Nanobody mutations against the CUB domain of mouse suppressor of tumorigenicity 14 protein homolog

Target sequence: CGGFLSDTQGTFSSPYYPGHYPPNINCTWNIKVPNNRNVKVRFKLFYLVDPNVPVGSCTKDYVEINGEKYCGERSQFVVSSNSSKITVHFHSDHSYTDTGFLAEY

Starting nanobody (both chains numbered sequentially): EVQLVESGGGLVQPGGSLRLSCAASGGTVSRHKMGWFRQAPGKEREFVAAIYVRFGKIAYADSVKGRFTISADNSKNTAYLQMNSLKPEDTAVYYCAKIYSDDEYDWGQGTLVTVSS

The predicted pose of the binder on its target:
């Protein structure tokens, strides 16, 4: 899982999407768009396990971008970079999993 | 998007009980974090209770612990709030919500609960 993404736009997802991602994985996507542009990543669907109510911390399954972690169930959101590059990390722990995410850049 | 329809609000005397219902469509109550919030006139909307059936987790605001019970019926795709020992300060519009991790919510339209003599 993961890889180098160099098209001007594209999509990527958690493994087995829309099926459940596997436990105990780490995936990394390195995205580069043309140098005169800032890259944006849009998460169209985002379901990572966060069992705490009403809210929890991103200590189990998460996506990490620019030092910021995203977890749980989220509505569609965008992460923007001030550069033509962005690195997306996805981590799952040993426990429960869910459908994961579908993203486009 | 989950569509939520509340019912069960009304007028009740102090010490009385009401049961609120929240019927969901476009999503499954047991798979999502579901909650109840309330808003009294002139005040901000406040958290009341939440349930995450899939993981067996429930939380309550301190002001309602021991008096309110949140539950869900997966066969009816419905969440419930049983409100006992009601007080005048419980008077508010009660909203059902699907709770997202980014401080976003899908809201119902709300149901008015009035507790007065």
């Amino acid at each position: 899982c993961g890889g180098f993404l160099s098209d001007t736009q594209g999509t990527f997802s958690s493994p087995y999407y829309p099926g459940h991602y596997p436990p105990n994985i780490n995936c990394t996507w390195n995205i580069k768009v043309p140098n005169n542009r800032n890259v944006k990543v849009r998460f169209k669907l985002f379901y990572l396990v966060d069992p705490n109510v009403p809210v929890g911390s991103c200590t189990k399954d998460y996506v990490e971008i620019n030092g910021e972690k995203y977890c749980g169930e989220r509505s569609q959101f965008v992460v923007s970079s001030n550069s033509s590059k962005i690195t997306v990390h996805f981590h799952s722990d040993h426990s429960y999993t869910d459908t994961g995410f579908l993203a486009e850049y | 998007e989950v569509q939520l329809v509340e019912s069960g609000g009304g007028l009740v005397q102090p010490g009385g009980s009401l049961r609120l219902s929240c019927a969901a469509s476009g999503g499954t109550v047991s798979r999502h974090k579901m909650g109840w919030f309330r808003q009294a006139p002139g005040k901000e909307r406040e958290f009341v209770a939440a349930i995450y059936v899939r993981f067996g987790k429930i939380a309550y605001a301190d002001s309602v612990k021991g008096r309110f019970t949140i539950s869900a019926d997966n066969s009816k795709n419905t969440a419930y709030l049983q409100m006992n020992s009601l007080k005048p300060e419980d008077t508010a519009v009660y909203y059902c919500a699907k709770i997202y991790s980014d401080d976003e919510y899908d809201w119902g339209q709300g149901t008015l609960v009035t507790v007065s003599s």

All structures are computed rather than measured, as is every verdict on whether a mutation strengthens, weakens or maintains binding.

With K33N/S101Q/D102H, the modelled interface deteriorates sharply from the starting design, which serves as the reference. Lys33 in CDR1 normally forms a salt bridge with target Asp50 and hydrogen-bonds to the backbone of Asp50, Asn52 and Pro54. In CDR3, Ser101 binds the target's Glu73 backbone and Asp102 rests against its Arg74. The mutant cannot be placed reliably, perhaps because asparagine lacks lysine's reach and charge.

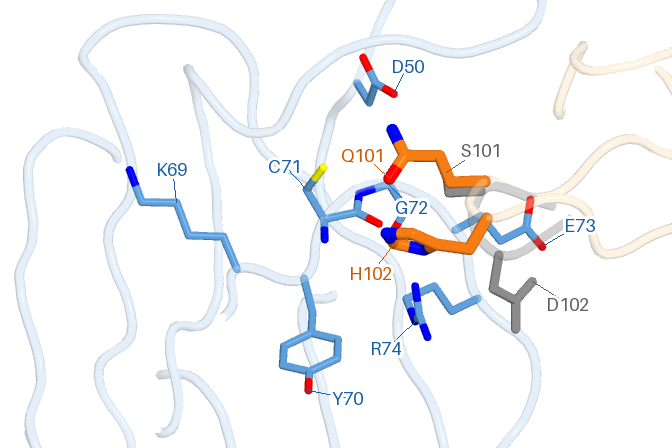
S101Q/D102H overlaid on the reference pose near target Gly72, Glu73 and Arg74, with old side chains gray, new ones orange and target residues blue. Only one of the repeated predictions is pictured each time, with dashes for its possible hydrogen bonds; the text follows the consensus of the predictions, so the two can differ.

R31Y/R54L/A59V also makes the modelled interface much worse, leaving no dependable pose. Arg31 in CDR1 and Arg54 in CDR2 both pair with target Asp98, while Ala59 touches target Val53. Neutral replacements cannot form either salt bridge, a likely cost.

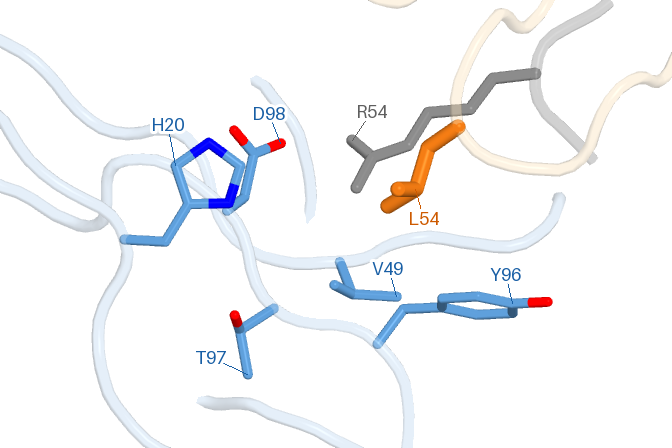
R54L beside target Tyr96, Thr97 and Asp98.

The modelled interface deteriorates with R31S/K98Q, and the binding position becomes uncertain. This mutant removes the charges that link Arg31 to target Asp98 and CDR3's Lys98 to target Glu73. Either loss could be responsible.

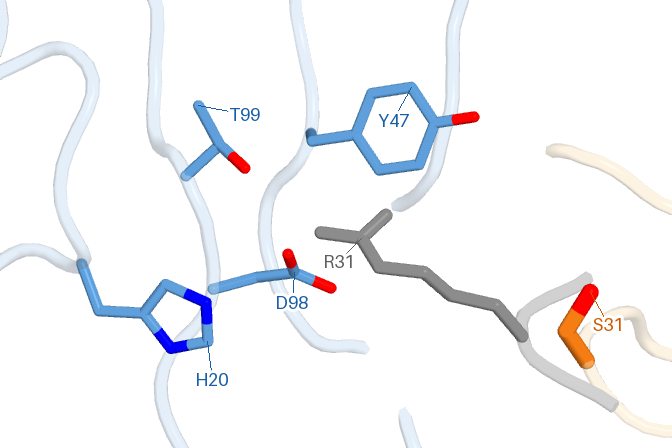
R31S near target Tyr47 and Asp98.

A50K/F55L, in CDR2, worsens the modelled interface. In the reference, Ala50 lies against target Pro54, and Phe55 covers target Val49, Pro51 and Tyr96. A long, charged lysine may fit poorly where a methyl group meets proline, but there is no trustworthy pose to check.

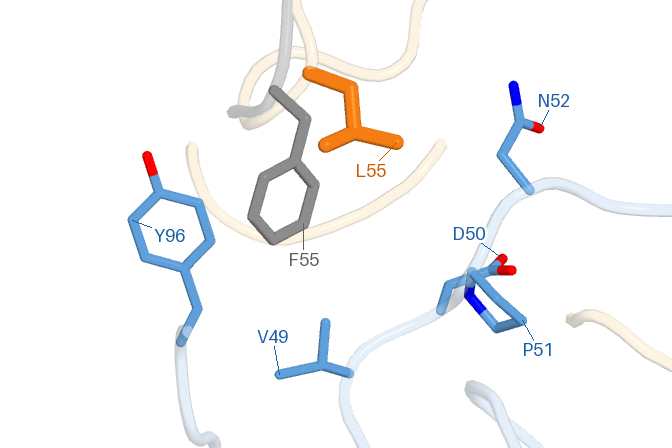
F55L beside target Val49, Pro51 and Tyr96.

Y100R/S101N improves the modelled interface and becomes the reference. Tyr100 lay along target Glu73, Arg74 and Ser75, whereas Arg100 concentrates on Glu73, with a salt bridge and a backbone hydrogen bond. Asn101 keeps a hydrogen bond to that residue's backbone and leans on target Arg74. Elsewhere, binder Lys33 and Ile99 settle against target Pro54, while His32 loses its bond to target Glu73 and Asp102 eases away from Arg74. The added charge pairing plausibly helps, though the mutations are not tested separately.

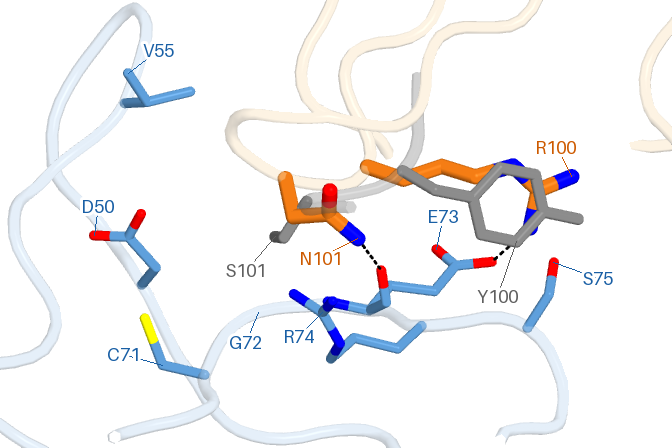
Y100R/S101N with target Gly72, Glu73, Arg74 and Ser75.

With F55L/D102E, the modelled interface improves, and both mutations are carried forward. Asp102 only grazed target Arg74, but the longer glutamate reaches it to form a salt bridge. Leu55 keeps contact with target Pro51 and Tyr96 while giving up Val49. Leucine is tolerated here, which casts suspicion on A50K in the earlier pairing.

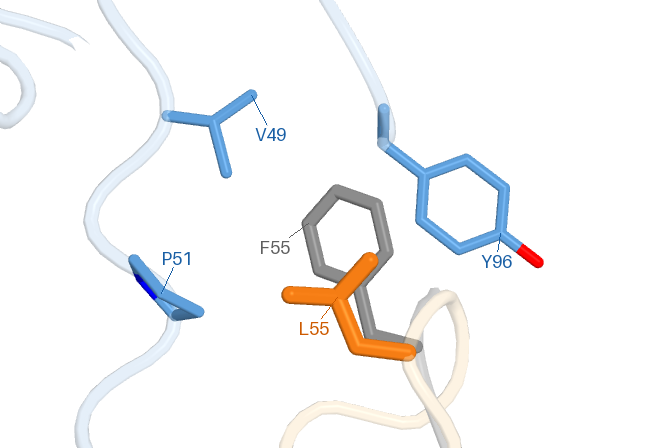
F55L against target Val49, Pro51 and Tyr96.

A steep deterioration of the modelled interface follows K33A/Y52R, with no clear pose. Alanine cannot reproduce Lys33's salt bridge to target Asp50 or its hydrogen bonds to that loop. Arginine also puts a charge where Tyr52's ring met the nonpolar Pro51 and Val53 of the target.

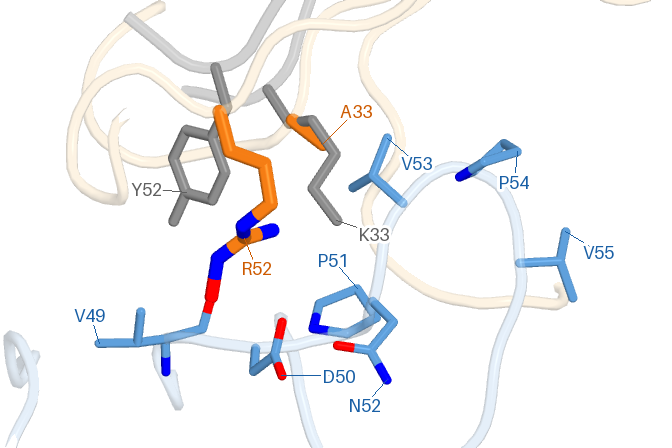
K33A/Y52R near target Asp50, Pro51, Val53 and Pro54.

I99T/N101S/E104D, all in CDR3, leaves the modelled interface far poorer and the placement unresolved. Ile99 contacted target Pro54, Asn101 the target's Glu73 and Arg74, and Glu104 both the side chain and backbone of target Ser75. Every replacement is smaller, so the loop may no longer reach these partners.

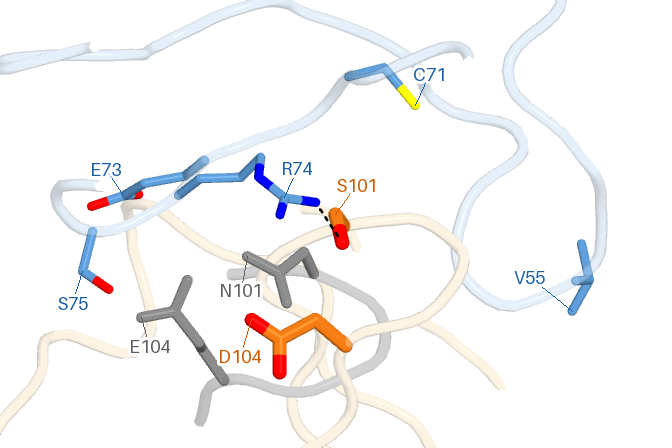
N101S/E104D beside target Glu73, Arg74 and Ser75.

Under K98E/E104D, the modelled interface deteriorates severely. A negative charge replaces the lysine paired with target Glu73, and the side chain bonded to target Ser75 is shortened. Repulsion is a reasonable guess, though no reliable pose emerges.

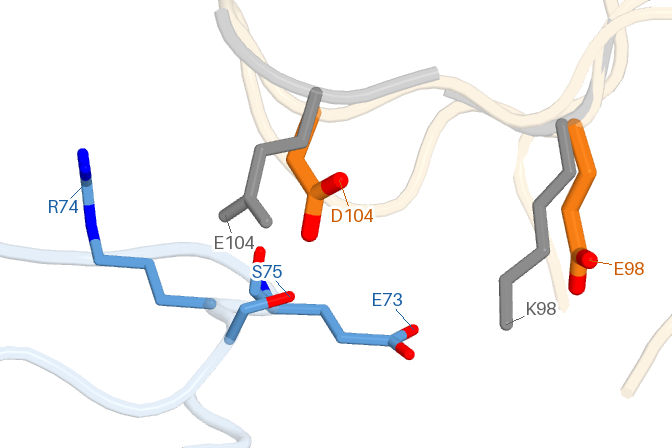
K98E/E104D superimposed on the reference pose near target Glu73 and Ser75.

K33E/K98T likewise brings a large decline in the modelled interface, and the nanobody finds no convincing position. Both lysines had acidic partners on the target, Asp50 and Glu73 respectively. Threonine cannot form a salt bridge, and glutamate would be expected to repel Asp50.

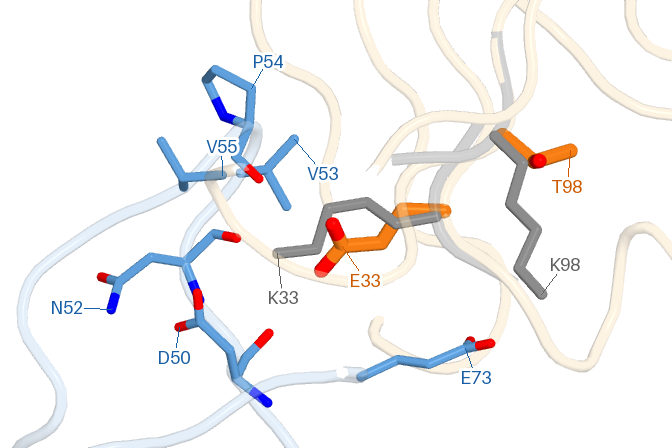
K33E/K98T laid over the reference pose near target Asp50, Asn52 and Glu73.

For K33R/R100Y, the modelled interface deteriorates. Arg33 preserves the salt bridge to target Asp50 and the bonds to the Asn52 and Pro54 backbone, but loses the one to Asp50's backbone. Tyr100 keeps its backbone bond and packing with target Glu73 but cannot pair with its charge. Either loss may account for the decline.

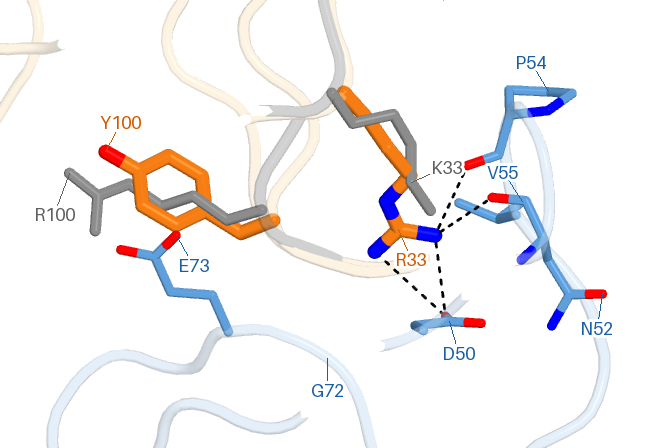
K33R/R100Y with target Asp50, Asn52, Pro54 and Glu73.

V29I/I51R/Y52F yields an improved modelled interface and takes over as the reference. Phe52, lacking tyrosine's hydroxyl, contacts target Val49 and Pro51 instead of Pro51 and Val53. In CDR1, Arg31 gains a backbone hydrogen bond to target Tyr47 and His32 regains its bond to target Glu73, while CDR2's Lys57 leaves target Val53. Position 29 has no lasting target contact before or after, and position 51 only brushes Val53, so the contacts do not explain any contribution from those two.

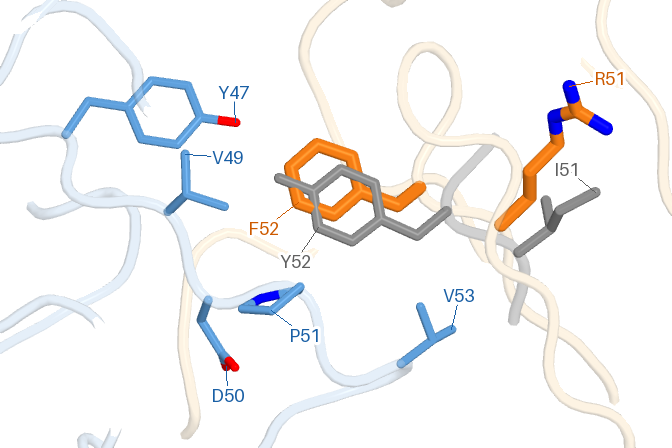
I51R/Y52F near target Val49, Pro51 and Val53.

The modelled interface deteriorates greatly with H32F/R100Y, whose pose is uncertain. His32 rested on target Tyr47 and hydrogen-bonded to target Glu73, a bond phenylalanine cannot make. With Arg100's charge also gone, Glu73 probably loses two polar partners at once.

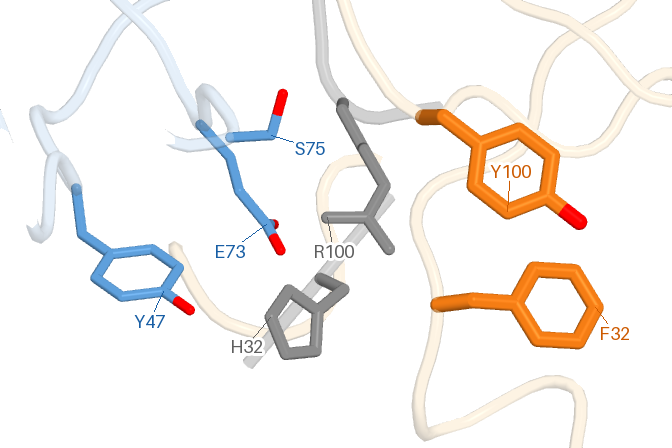
H32F/R100Y beside target Tyr47 and Glu73.

R100Y/E104S sets the modelled interface far back. Tyr100 again holds the backbone of target Glu73 without a salt bridge, and Ser104 makes no steady contact where glutamate bonded to target Ser75. The decline is larger than with K33R/R100Y, hinting that Glu104's reach matters, although the references differ.

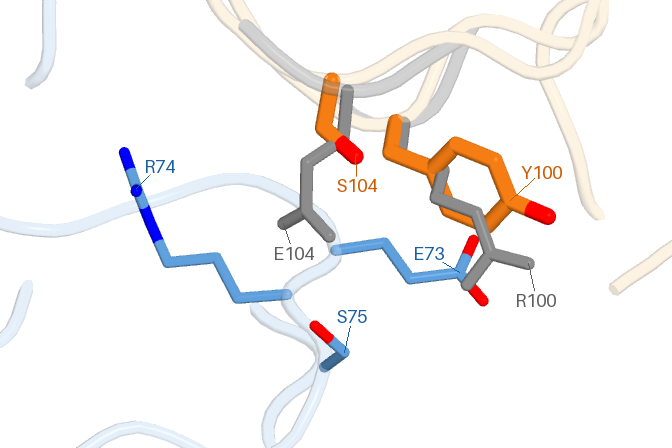
R100Y/E104S with target Glu73, Arg74 and Ser75.

With K98N/N101K/E102N comes a major deterioration of the modelled interface, and no credible pose. The mutant removes the charges pairing Lys98 with target Glu73 and Glu102 with target Arg74. It also puts lysine where Asn101 touched Arg74, possibly setting like charges together.

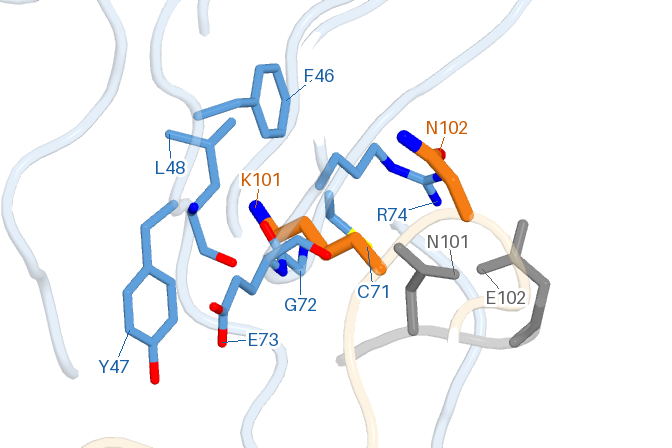
N101K/E102N overlaid on the reference pose near target Glu73 and Arg74.

F52D/A59M degrades the modelled interface heavily, and its placement is unreliable. Aspartate replaces the ring covering target Val49 and Pro51 with a charge, likely a poor match for that nonpolar surface. Methionine may also crowd target Val53, which Ala59 already touches.

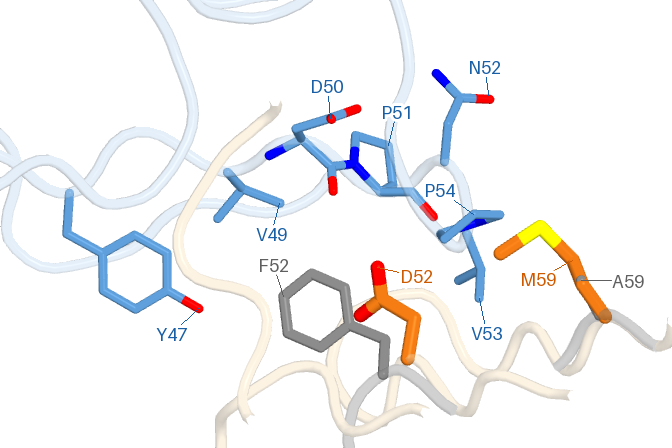
F52D/A59M superimposed on the reference pose near target Val49, Pro51 and Val53.

H32P/F52W leads to a far worse modelled interface, without a settled pose. Proline cannot supply His32's hydrogen bond to target Glu73 and may distort CDR1. Tryptophan remains aromatic but could be too bulky for Phe52's place against target Val49 and Pro51.

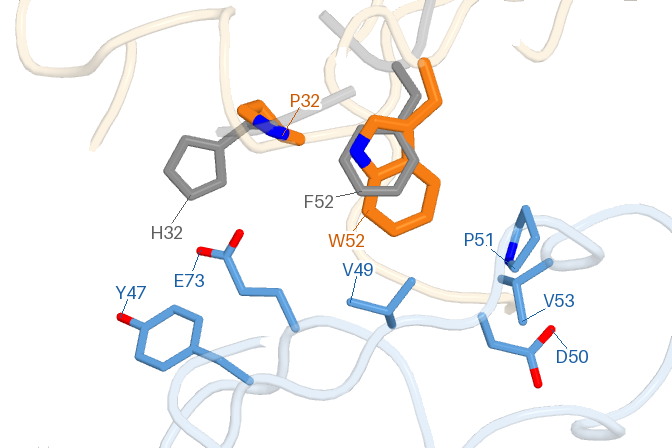
H32P/F52W near target Tyr47, Val49, Pro51 and Glu73.

The best design carries V29I/I51R/Y52F/F55L/Y100R/S101N/D102E. Its modelled interface is much improved over the start, and is predicted with moderate confidence.

Final sequence: EVQLVESGGGLVQPGGSLRLSCAASGGTISRHKMGWFRQAPGKEREFVAARFVRLGKIAYADSVKGRFTISADNSKNTAYLQMNSLKPEDTAVYYCAKIRNEDEYDWGQGTLVTVSS

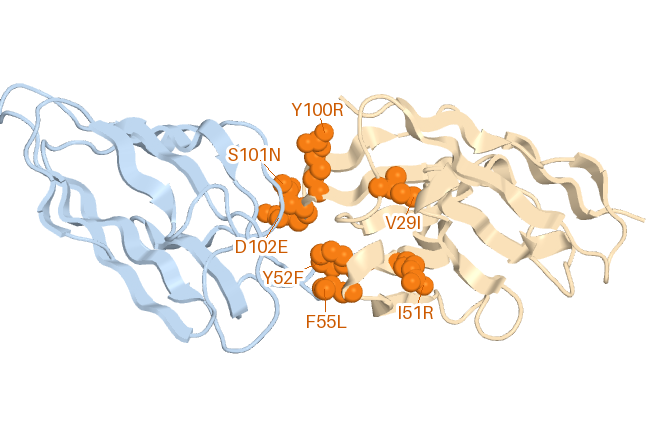
The whole final complex, with the target pale blue, the nanobody pale orange and the side chains that differ from the start as orange spheres.

The predictions favor a binder that meets this target's acidic loop residues with positive side chains: Lys33 for target Asp50 and the nearby backbone, Arg31 and Arg54 for target Asp98, and Lys98 and Arg100 for target Glu73, supported by hydrogen bonds from His32 and Asn101. Next to these, they favor glutamates long enough to reach target Arg74 from position 102 and target Ser75 from position 104. The target's Val49, Pro51, Val53, Pro54 and Tyr96 are best matched by nonpolar groups, with binder Phe47, Phe52 and Leu55 providing cover and small alanines at 50 and 59.

Because mutations were always combined, these preferences are inferences. The predictions argue against neutralizing or reversing the binder's paired charges, shortening Glu104, replacing His32 with a nonpolar residue, or putting charge or extra bulk at binder positions 50, 52 and 59.